Swapping residues in a nanobody against a GNAT family N-acetyltransferase

The target is a GNAT family N-acetyltransferase from Bacillaceae.

Target sequence: MINLKPIETSIGKDVNALAEIYCGAFIGNDYTSEDLYEAKQTFIKHVTYPGFRGIKYINESEEILGFAYGYTSLPEQFYRNKLDGHLDEIEKNKWLQECFEFVELAVDVKSRQSGIGKQLHDYLLNYVNHDTSILTTSIDNFPAINLYKSREWQIIKRNVVLIPGTEPQIIMGKKLGATIEEIPHTY

Starting nanobody, numbered sequentially rather than by an antibody scheme: EVQLVESGGGLVQAGGSLRLSCAASGRISSNYLIGWFRQAPGKERTFVARIRLSDDSTYYADSVKGRFTISRDNAKNTVYLQMNSLKPEDTAIYYCAAASLFLSDAYWDYWGQGTQVTVSS

In silico complex, binder last:
């Protein structure tokens, strides 16, 4: 019945399945054992980061169809260091004080266009305690940009080369708490 | 665990051409970039060009677009930088580098020793 569950981080239980979904989604059906190894090492590293939170989507057979995760953005992290270099002090004060870094959202290729990505996104961000979230995506990733805009993400910076030789990025931010569906505002 | 060995540098007159080679070995997946950076005397290392191993897509710095071409030999796992219409400002040490596209903490983790290119006027 309930399709959304926390990622199981102990002893590699979910990591293999997450690596397969990642490689299928971003590399394709021809991914190799080396691709799987690289993906697994990345997930193993990230699950140790402070504030890590991950959600998986499962079907009736308990097969994982997608996942999303992030962690607390901290100054000593590689990615946060790159963001600091491209944001001014006003932007850093607004977006990076209690910030959840929205790191990865992946859905099995056969399950795309079924609303799984939106559910993973909304469920993950509903359960974190941060004031804001931040992400980056390529400037030409229109499907992702459109999804994030539809979920009230704002563009902070355009056309940013965070890492030399990689595709230009858009930095997006979201104020958290506004997505809690049942929250009546007392005036 | 990735090793990169450059070759093909040298002295060339302005307007001339050189081809650099980068032999890549070790633990490399299809989700890697291989590319070239350069460092002129007294300057910081800057991006030149890269090729993605999964689909051979390429990307160039504006300063070299139209003059340089990056390619690879699938059989040998070797990446080439064809440099045409060379100018004195292209004088630099050229480094081959490799980057994992997985969400790594440092994309350009692997570097060659570098090869000198000198363009005389």
């Amino acid at each position: 019945m309930i399709n959304l569950k926390p990622i199981e981080t102990s002893i590699g239980k979910d990591v293999n399945a997450l690596a397969e979904i990642y490689c299928g989604a971003f590399i394709g059906n021809d991914y190799t054992s080396e691709d799987l190894y690289e993906a697994k090492q990345t997930f193993i590293k990230h699950v140790t980061y402070p504030g890590f939170r991950g959600i998986k989507y499962i079907n009736e057979s308990e097969e994982i169809l997608g996942f999303a995760y992030g962690y607390t953005s901290l100054p000593e992290q590689f990615y946060r260091n790159k963001l600091d270099g491209h944001l001014d002090e006003i932007e850093k004060n607004k977006w990076l004080q209690e910030c959840f870094e929205f790191v990865e959202l992946a859905v099995d290729v056969k399950s795309r266009q079924s609303g799984i990505g939106k559910q993973l996104h909304d469920y993950l961000l509903n359960y974190v305690n941060h004031d804001t979230s931040i992400l980056t995506t390529s400037i030409d990733n229109f499907p992702a940009i459109n999804l994030y805009k539809s979920r009230e993400w704002q563009i902070i910076k355009r056309n940013v080369v965070l890492i030399p030789g990689t595709e230009p990025q858009i930095i997006m931010g979201k104020k958290l708490g506004a997505t809690i569906e049942e929250i009546p505002h007392t005036y | 665990e990735v090793q990169l060995v450059e070759s093909g540098g040298g002295l060339v007159q302005a307007g001339g051409s050189l081809r650099l080679s980068c032999a890549a070995s070790g633990r490399i997946s299809s989700n890697y970039l291989i590319g070239w950076f350069r460092q002129a005397p007294g300057k910081e290392r800057t991006f030149v060009a890269r090729i993605r191993l999964s689909d051979d897509s390429t990307y160039y710095a504006d300063s070299v677009k139209g003059r340089f071409t990056i390619s690879r030999d699938n059989a040998k796992n070797t990446v080439y930088l064809q440099m045409n219409s060379l100018k004195p400002e292209d004088t630099a040490i050229y480094y081959c580098a490799a980057a994992s596209l997985f969400l790594s903490d440092a994309y350009w983790d692997y570097w060659g020793q570098g090869t000198q290119v000198t363009v005389s006027s």

Every structure and binding verdict here comes from computation, not measurement.

1. Would Y107->D in CDR3 count as an affinity-maturing swap? Prediction: yes, affinity rises sharply. Y107 lies against target I163 and T166, whereas D107 meets target F78 and forms a salt bridge with K82. Binder S104 also gains a hydrogen bond to target Y71. Pairing with the lysine's positive charge plausibly drives the gain. This variant becomes the parent sequence, the design that subsequent swaps build on.

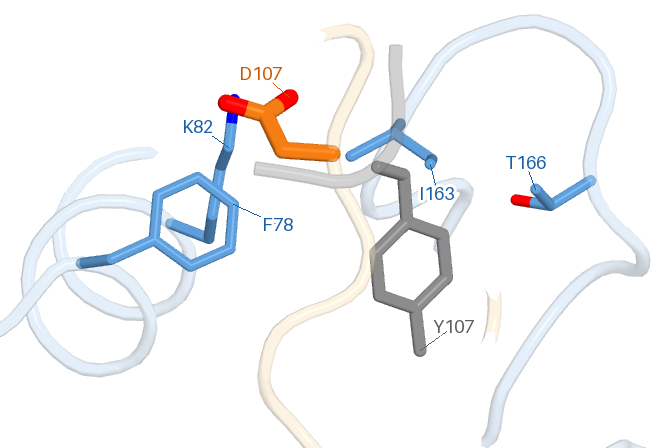
Y107->D beside target F78, K82, I163 and T166, with the old side chain gray, the new one orange and target residues blue. Throughout, dashed lines are the polar contacts of just the one model drawn; a bond that most other predictions lack is treated as absent in the text.

2. How does Y32->L/R52->N affect the bound state? Prediction: it is destabilised. Y32 in CDR1 packs against and hydrogen-bonds to target E38, while R52 in CDR2 pairs with target E167. Neither replacement keeps a lasting contact. Leucine has no hydroxyl and asparagine no charge, so either could account for the loss. The parent sequence stays.

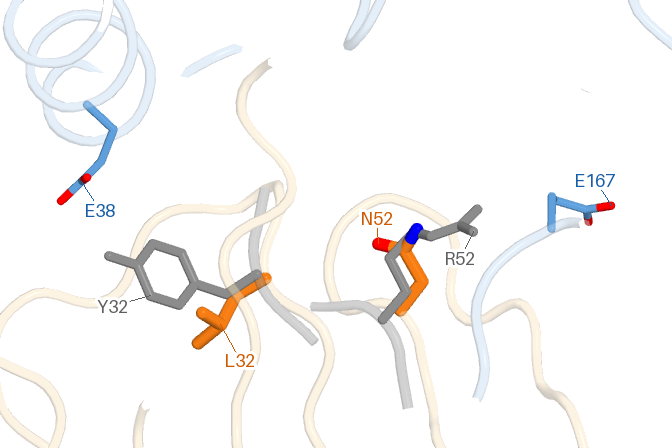
Y32->L/R52->N with target E38 and E167.

3. After L33->V/L103->M/D105->H, does binding go down? Prediction: yes, steeply, and no reliable pose emerges. In the parent sequence, CDR1's L33 only grazes the target. In CDR3, however, L103 nestles among target Y22, T42, F43, H46 and E104, and D105 pairs with target K45. Disturbing that fit or removing that charge seems the likelier cause, and the variant is dropped.

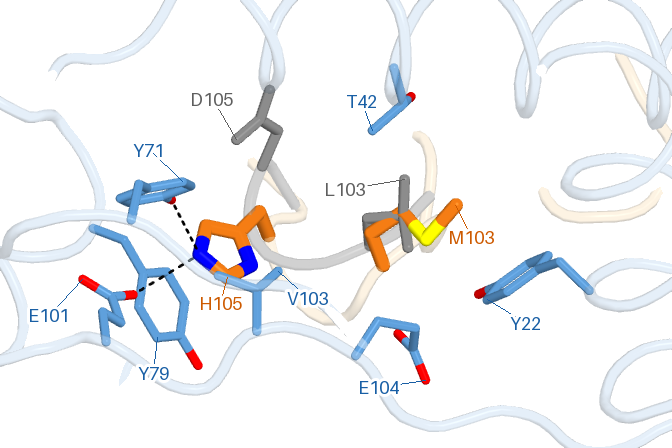
L103->M/D105->H with target Y22, T42, Y71, Y79, E101, V103 and E104.

4. Is S30->K/Y59->S a gain, a loss or neutral for binding? Prediction: neutral. In CDR1, K30 keeps the backbone hydrogen bond to target D35 and trades serine's side-chain bond for a salt bridge to target D30. In CDR2, the smaller S59 hardly reaches target G165, where tyrosine packed. These effects may cancel or may each be small. The parent sequence is retained.

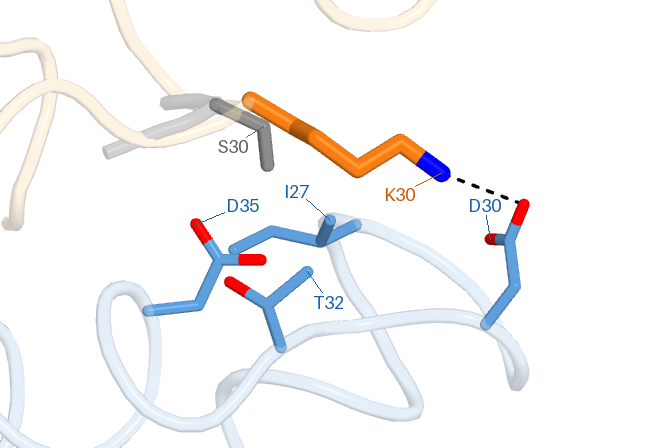
S30->K with target I27, D30, T32 and D35.

5. Where does R50->H/F102->R/W108->V stand against the parent sequence in binding? Prediction: far behind, with no dependable pose, so it is discarded. R50 in CDR2 and W108 in CDR3 normally hydrogen-bond to the target backbone at G165 and P164, respectively. CDR3's F102 sits among target Y22, I27, D35, E38 and A39. Shorter side chains probably cannot reach that backbone, and arginine may replace the phenyl ring poorly despite the nearby acids.

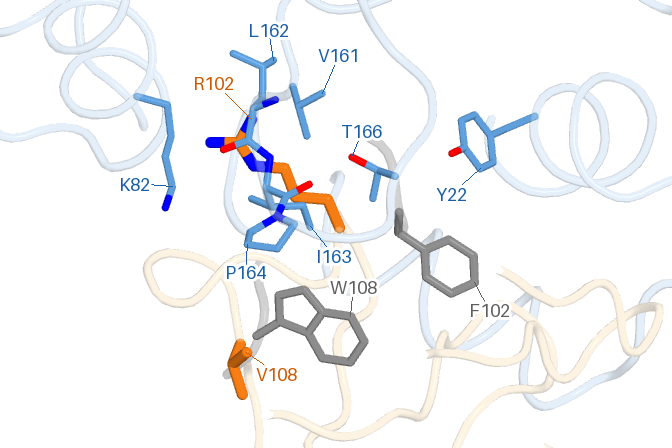
F102->R/W108->V, laid onto the earlier design's pose, with target Y22, K82, V161, L162, I163, P164 and T166.

6. Does I28->V in CDR1 mature affinity? Prediction: no, affinity stays about flat. Both side chains merely brush target E34, so trimming a methyl group probably removes little that the interface uses. The parent sequence keeps I28.

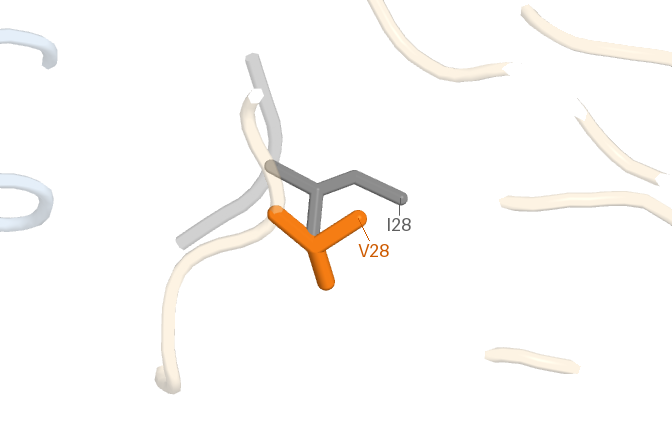
I28->V, with no target residue close enough to draw.

7. What do the CDR3 swaps L101->F/S104->H/D107->Y do to the bound state? Prediction: they destabilise it. F101 packs against target T166, which leucine only skimmed. But H104 gives up serine's hydrogen bond to target Y71, and Y107 touches target F78 without bridging to K82. Undoing the first variant's swap is a likely contributor, and none of these is kept.

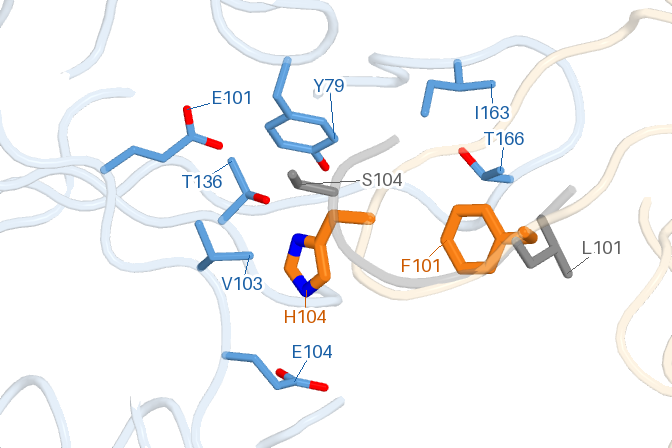
S104->H/L101->F with target Y79, E101, V103, E104, T136, I163 and T166.

8. With Y32->R/D107->A, does binding fall? Prediction: yes, it falls. R32 forms salt bridges with target D35 and E38, while A107 leaves target F78 and K82 for I163. The pose shifts, and binder R27 and S29 lose some packing. The new charge pairs apparently do not make up for what is lost, so the parent sequence stands.

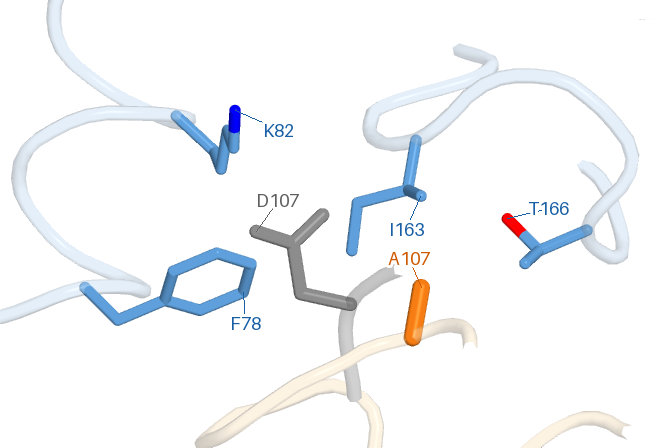
D107->A with target F78, K82, I163 and T166.

9. Should D107->P be labelled a gain, a loss or neutral? Prediction: a large loss of binding. Proline packs against target F78 and I163 but cannot pair with K82, and binder S104 loses its hold on target Y71 and Y79. This lone swap supports the value of the charge, though proline's rigid backbone may also distort CDR3. D107 stays.

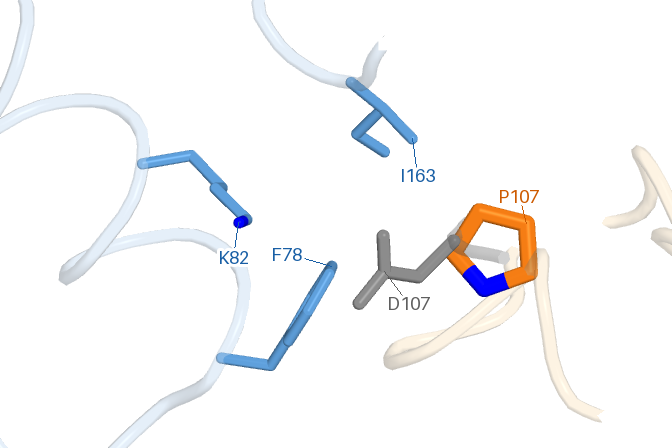
D107->P with target F78, K82 and I163.

10. Where does S30->L/L33->S in CDR1 place relative to the parent sequence? Prediction: behind it in binding. L30 loses the side-chain and backbone hydrogen bonds to target D35, and S33 loses leucine's faint touch on target G165 and T166. Binder S29 and N31 also let go of D35. New CDR3 contacts appear, but a loosened CDR1 seems to outweigh them, and the variant is set aside.

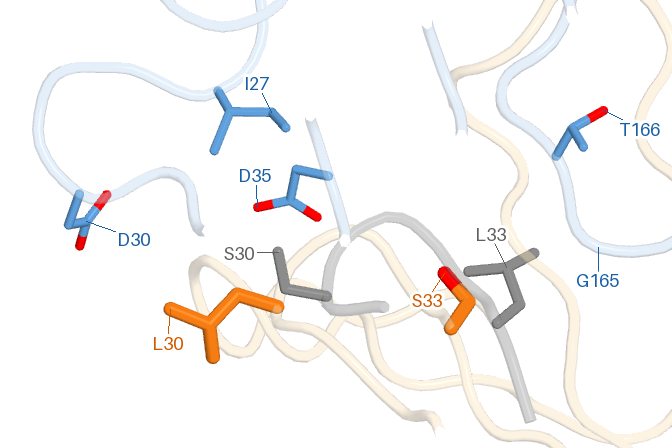
S30->L/L33->S with target I27, D30, D35, G165 and T166.

11. Would S29->R/L101->I improve affinity? Prediction: no, it erodes affinity. In CDR1, R29 replaces serine's hydrogen bond to target D35 with salt bridges to D35 and E38, but binder S30 loses its own bonds to D35. In CDR3, I101 loses leucine's light contact with target Y22 and T166. The bulky arginine may displace its neighbour, despite its complementary charge. The parent sequence is unchanged.

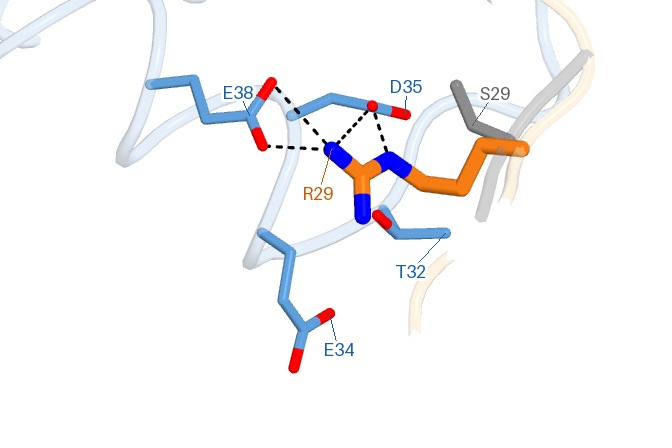
S29->R, with the old binder laid onto the new pose, beside target T32, E34, D35 and E38.

12. How does the bound state respond to S29->A/S54->H/Y59->K? Prediction: it is stabilised. A29 gives up a hydrogen bond but still packs against target E34 and D35. In CDR2, H54 reaches the target where serine did not, packing on I27 and hydrogen-bonding to its backbone and to D30. K59 keeps the contact with target G165 and adds a salt bridge to E167. The wider CDR2 footprint may explain the gain, though no swap is tested alone. All three enter the parent sequence.

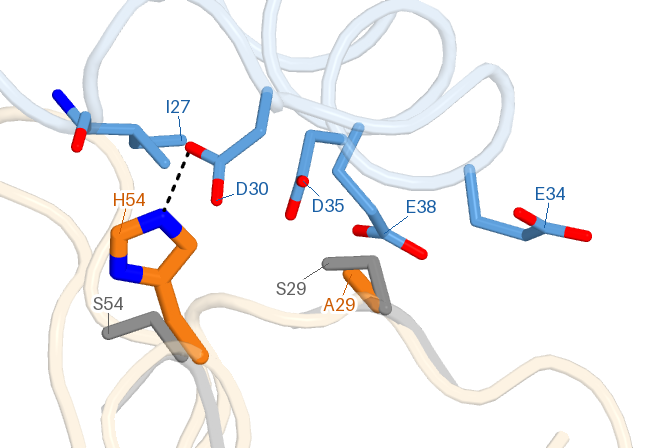
S29->A/S54->H with target I27, D30, E34, D35 and E38.

13. Does binding drop after N31->L/Y32->R in CDR1? Prediction: yes, severely, leaving no trustworthy pose. N31 had rested on target I27 and bonded through its backbone to D35, while Y32 held target E38. R32 still allowed a pose in variant 8, so L31 or the combination may be responsible, although the other residues differ too. Both swaps are discarded.

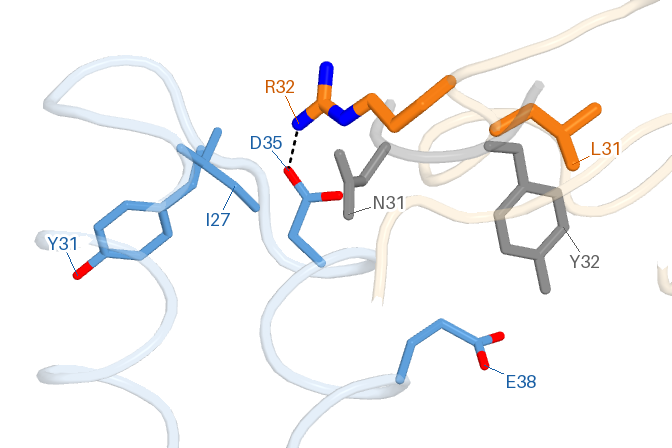
N31->L/Y32->R with target I27, Y31, D35 and E38.

14. Gain, loss or neutral: which describes F102->D/D105->Y in CDR3? Prediction: a heavy loss of binding. D102 abandons phenylalanine's site around target Y22, I27 and A39 for T42 and K45. Y105 gives up aspartate's bridge to target K45, instead touching H46 and Y79 and hydrogen-bonding to E101. K45 still has a partner, which suggests that the vacated aromatic site is costly. The parent sequence holds.

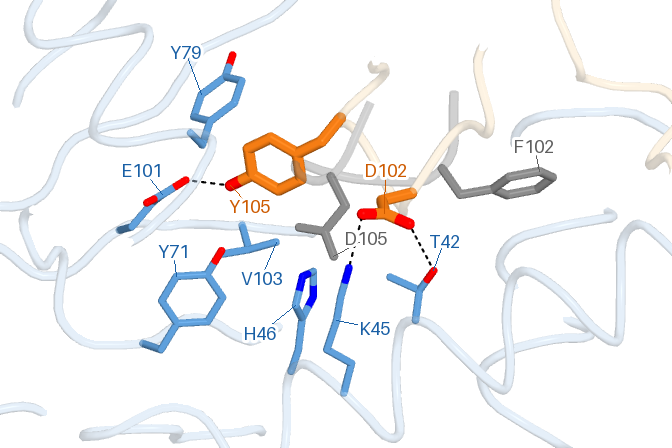
F102->D/D105->Y, with the old binder laid onto the new pose, beside target T42, K45, H46, Y71, Y79, E101 and V103.

15. How does K59->R in CDR2 compare with the parent sequence in binding? Prediction: about level. Arginine keeps lysine's contact with target G165 and its salt bridge to E167, adding some packing against that glutamate. Either positive side chain appears to serve, and K59 remains.

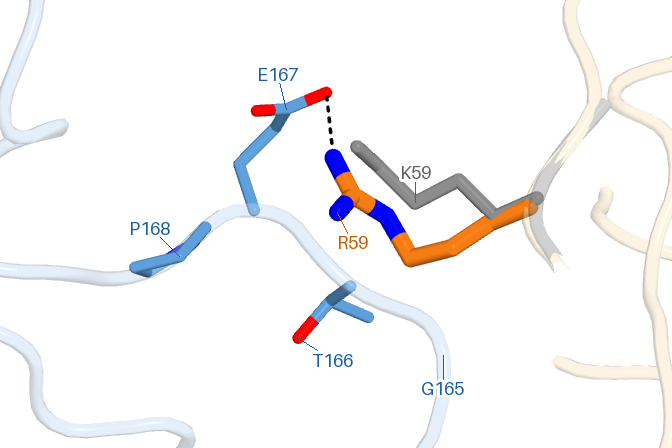
K59->R with target G165, T166, E167 and P168.

16. Is A99->L/A106->S in CDR3 an affinity-maturing change? Prediction: yes, affinity improves. L99 just reaches target I163 and T166, which alanine did not, and S106 grazes target F78 and I163 as before. Binder S104 loses its hydrogen bond to target Y71. These contacts do not explain the gain. Both swaps join the parent sequence.

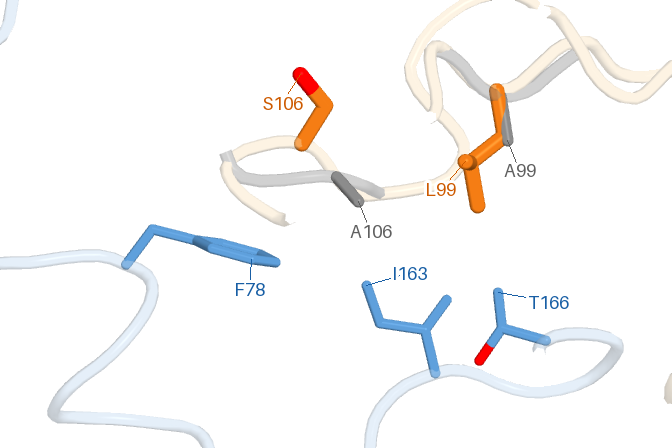
A99->L/A106->S with target F78, I163 and T166.

The best design overall carries S29->A/S54->H/Y59->K/A99->L/A106->S/Y107->D. It has a confidently modelled interface and is predicted to bind far better than the start.

Final sequence: EVQLVESGGGLVQAGGSLRLSCAASGRIASNYLIGWFRQAPGKERTFVARIRLHDDSTKYADSVKGRFTISRDNAKNTVYLQMNSLKPEDTAIYYCAALSLFLSDSDWDYWGQGTQVTVSS

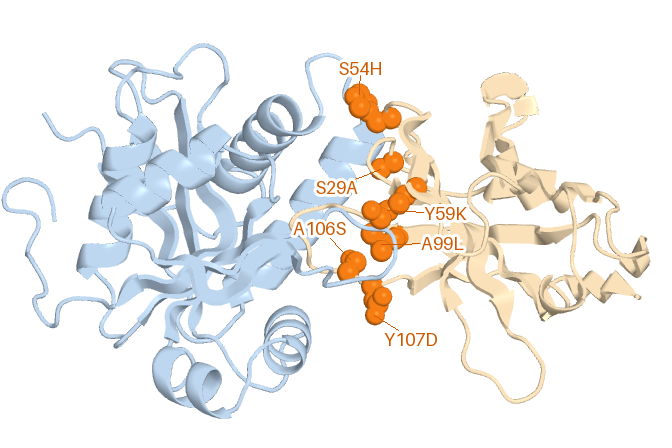
The final complex, with the target pale blue, the binder pale orange and side chains that differ from the start as orange spheres.

The predictions favor a CDR3 that combines acidic and hydrophobic side chains. The clearest case is binder D107, facing target K82. They also favor keeping D105 for target K45, an aromatic F102 against target Y22, I27 and A39, and L103 against target T42 and F43, although these three are only changed alongside other swaps.

In CDR1, the models favor a small residue at 29, with S30 and N31 bonding to target D35 and Y32 to E38. Binder R50 and W108 hydrogen-bond to the target backbone at G165 and P164, while framework F37 and F47 pack against P164. The favored CDR2 has H54 against target I27 and lysine or arginine at 59, though the bonds they first made to target D30 and E167 are absent from the final model. L99 and S106 are favored as a pair, for unclear reasons.

The predictions argue against removing the charge at binder 107, especially with proline, and against putting a charge at 102. They also caution against adding arginine at binder 29 or 32 just because the target is acidic there: new salt bridges can form while the design as a whole fares worse.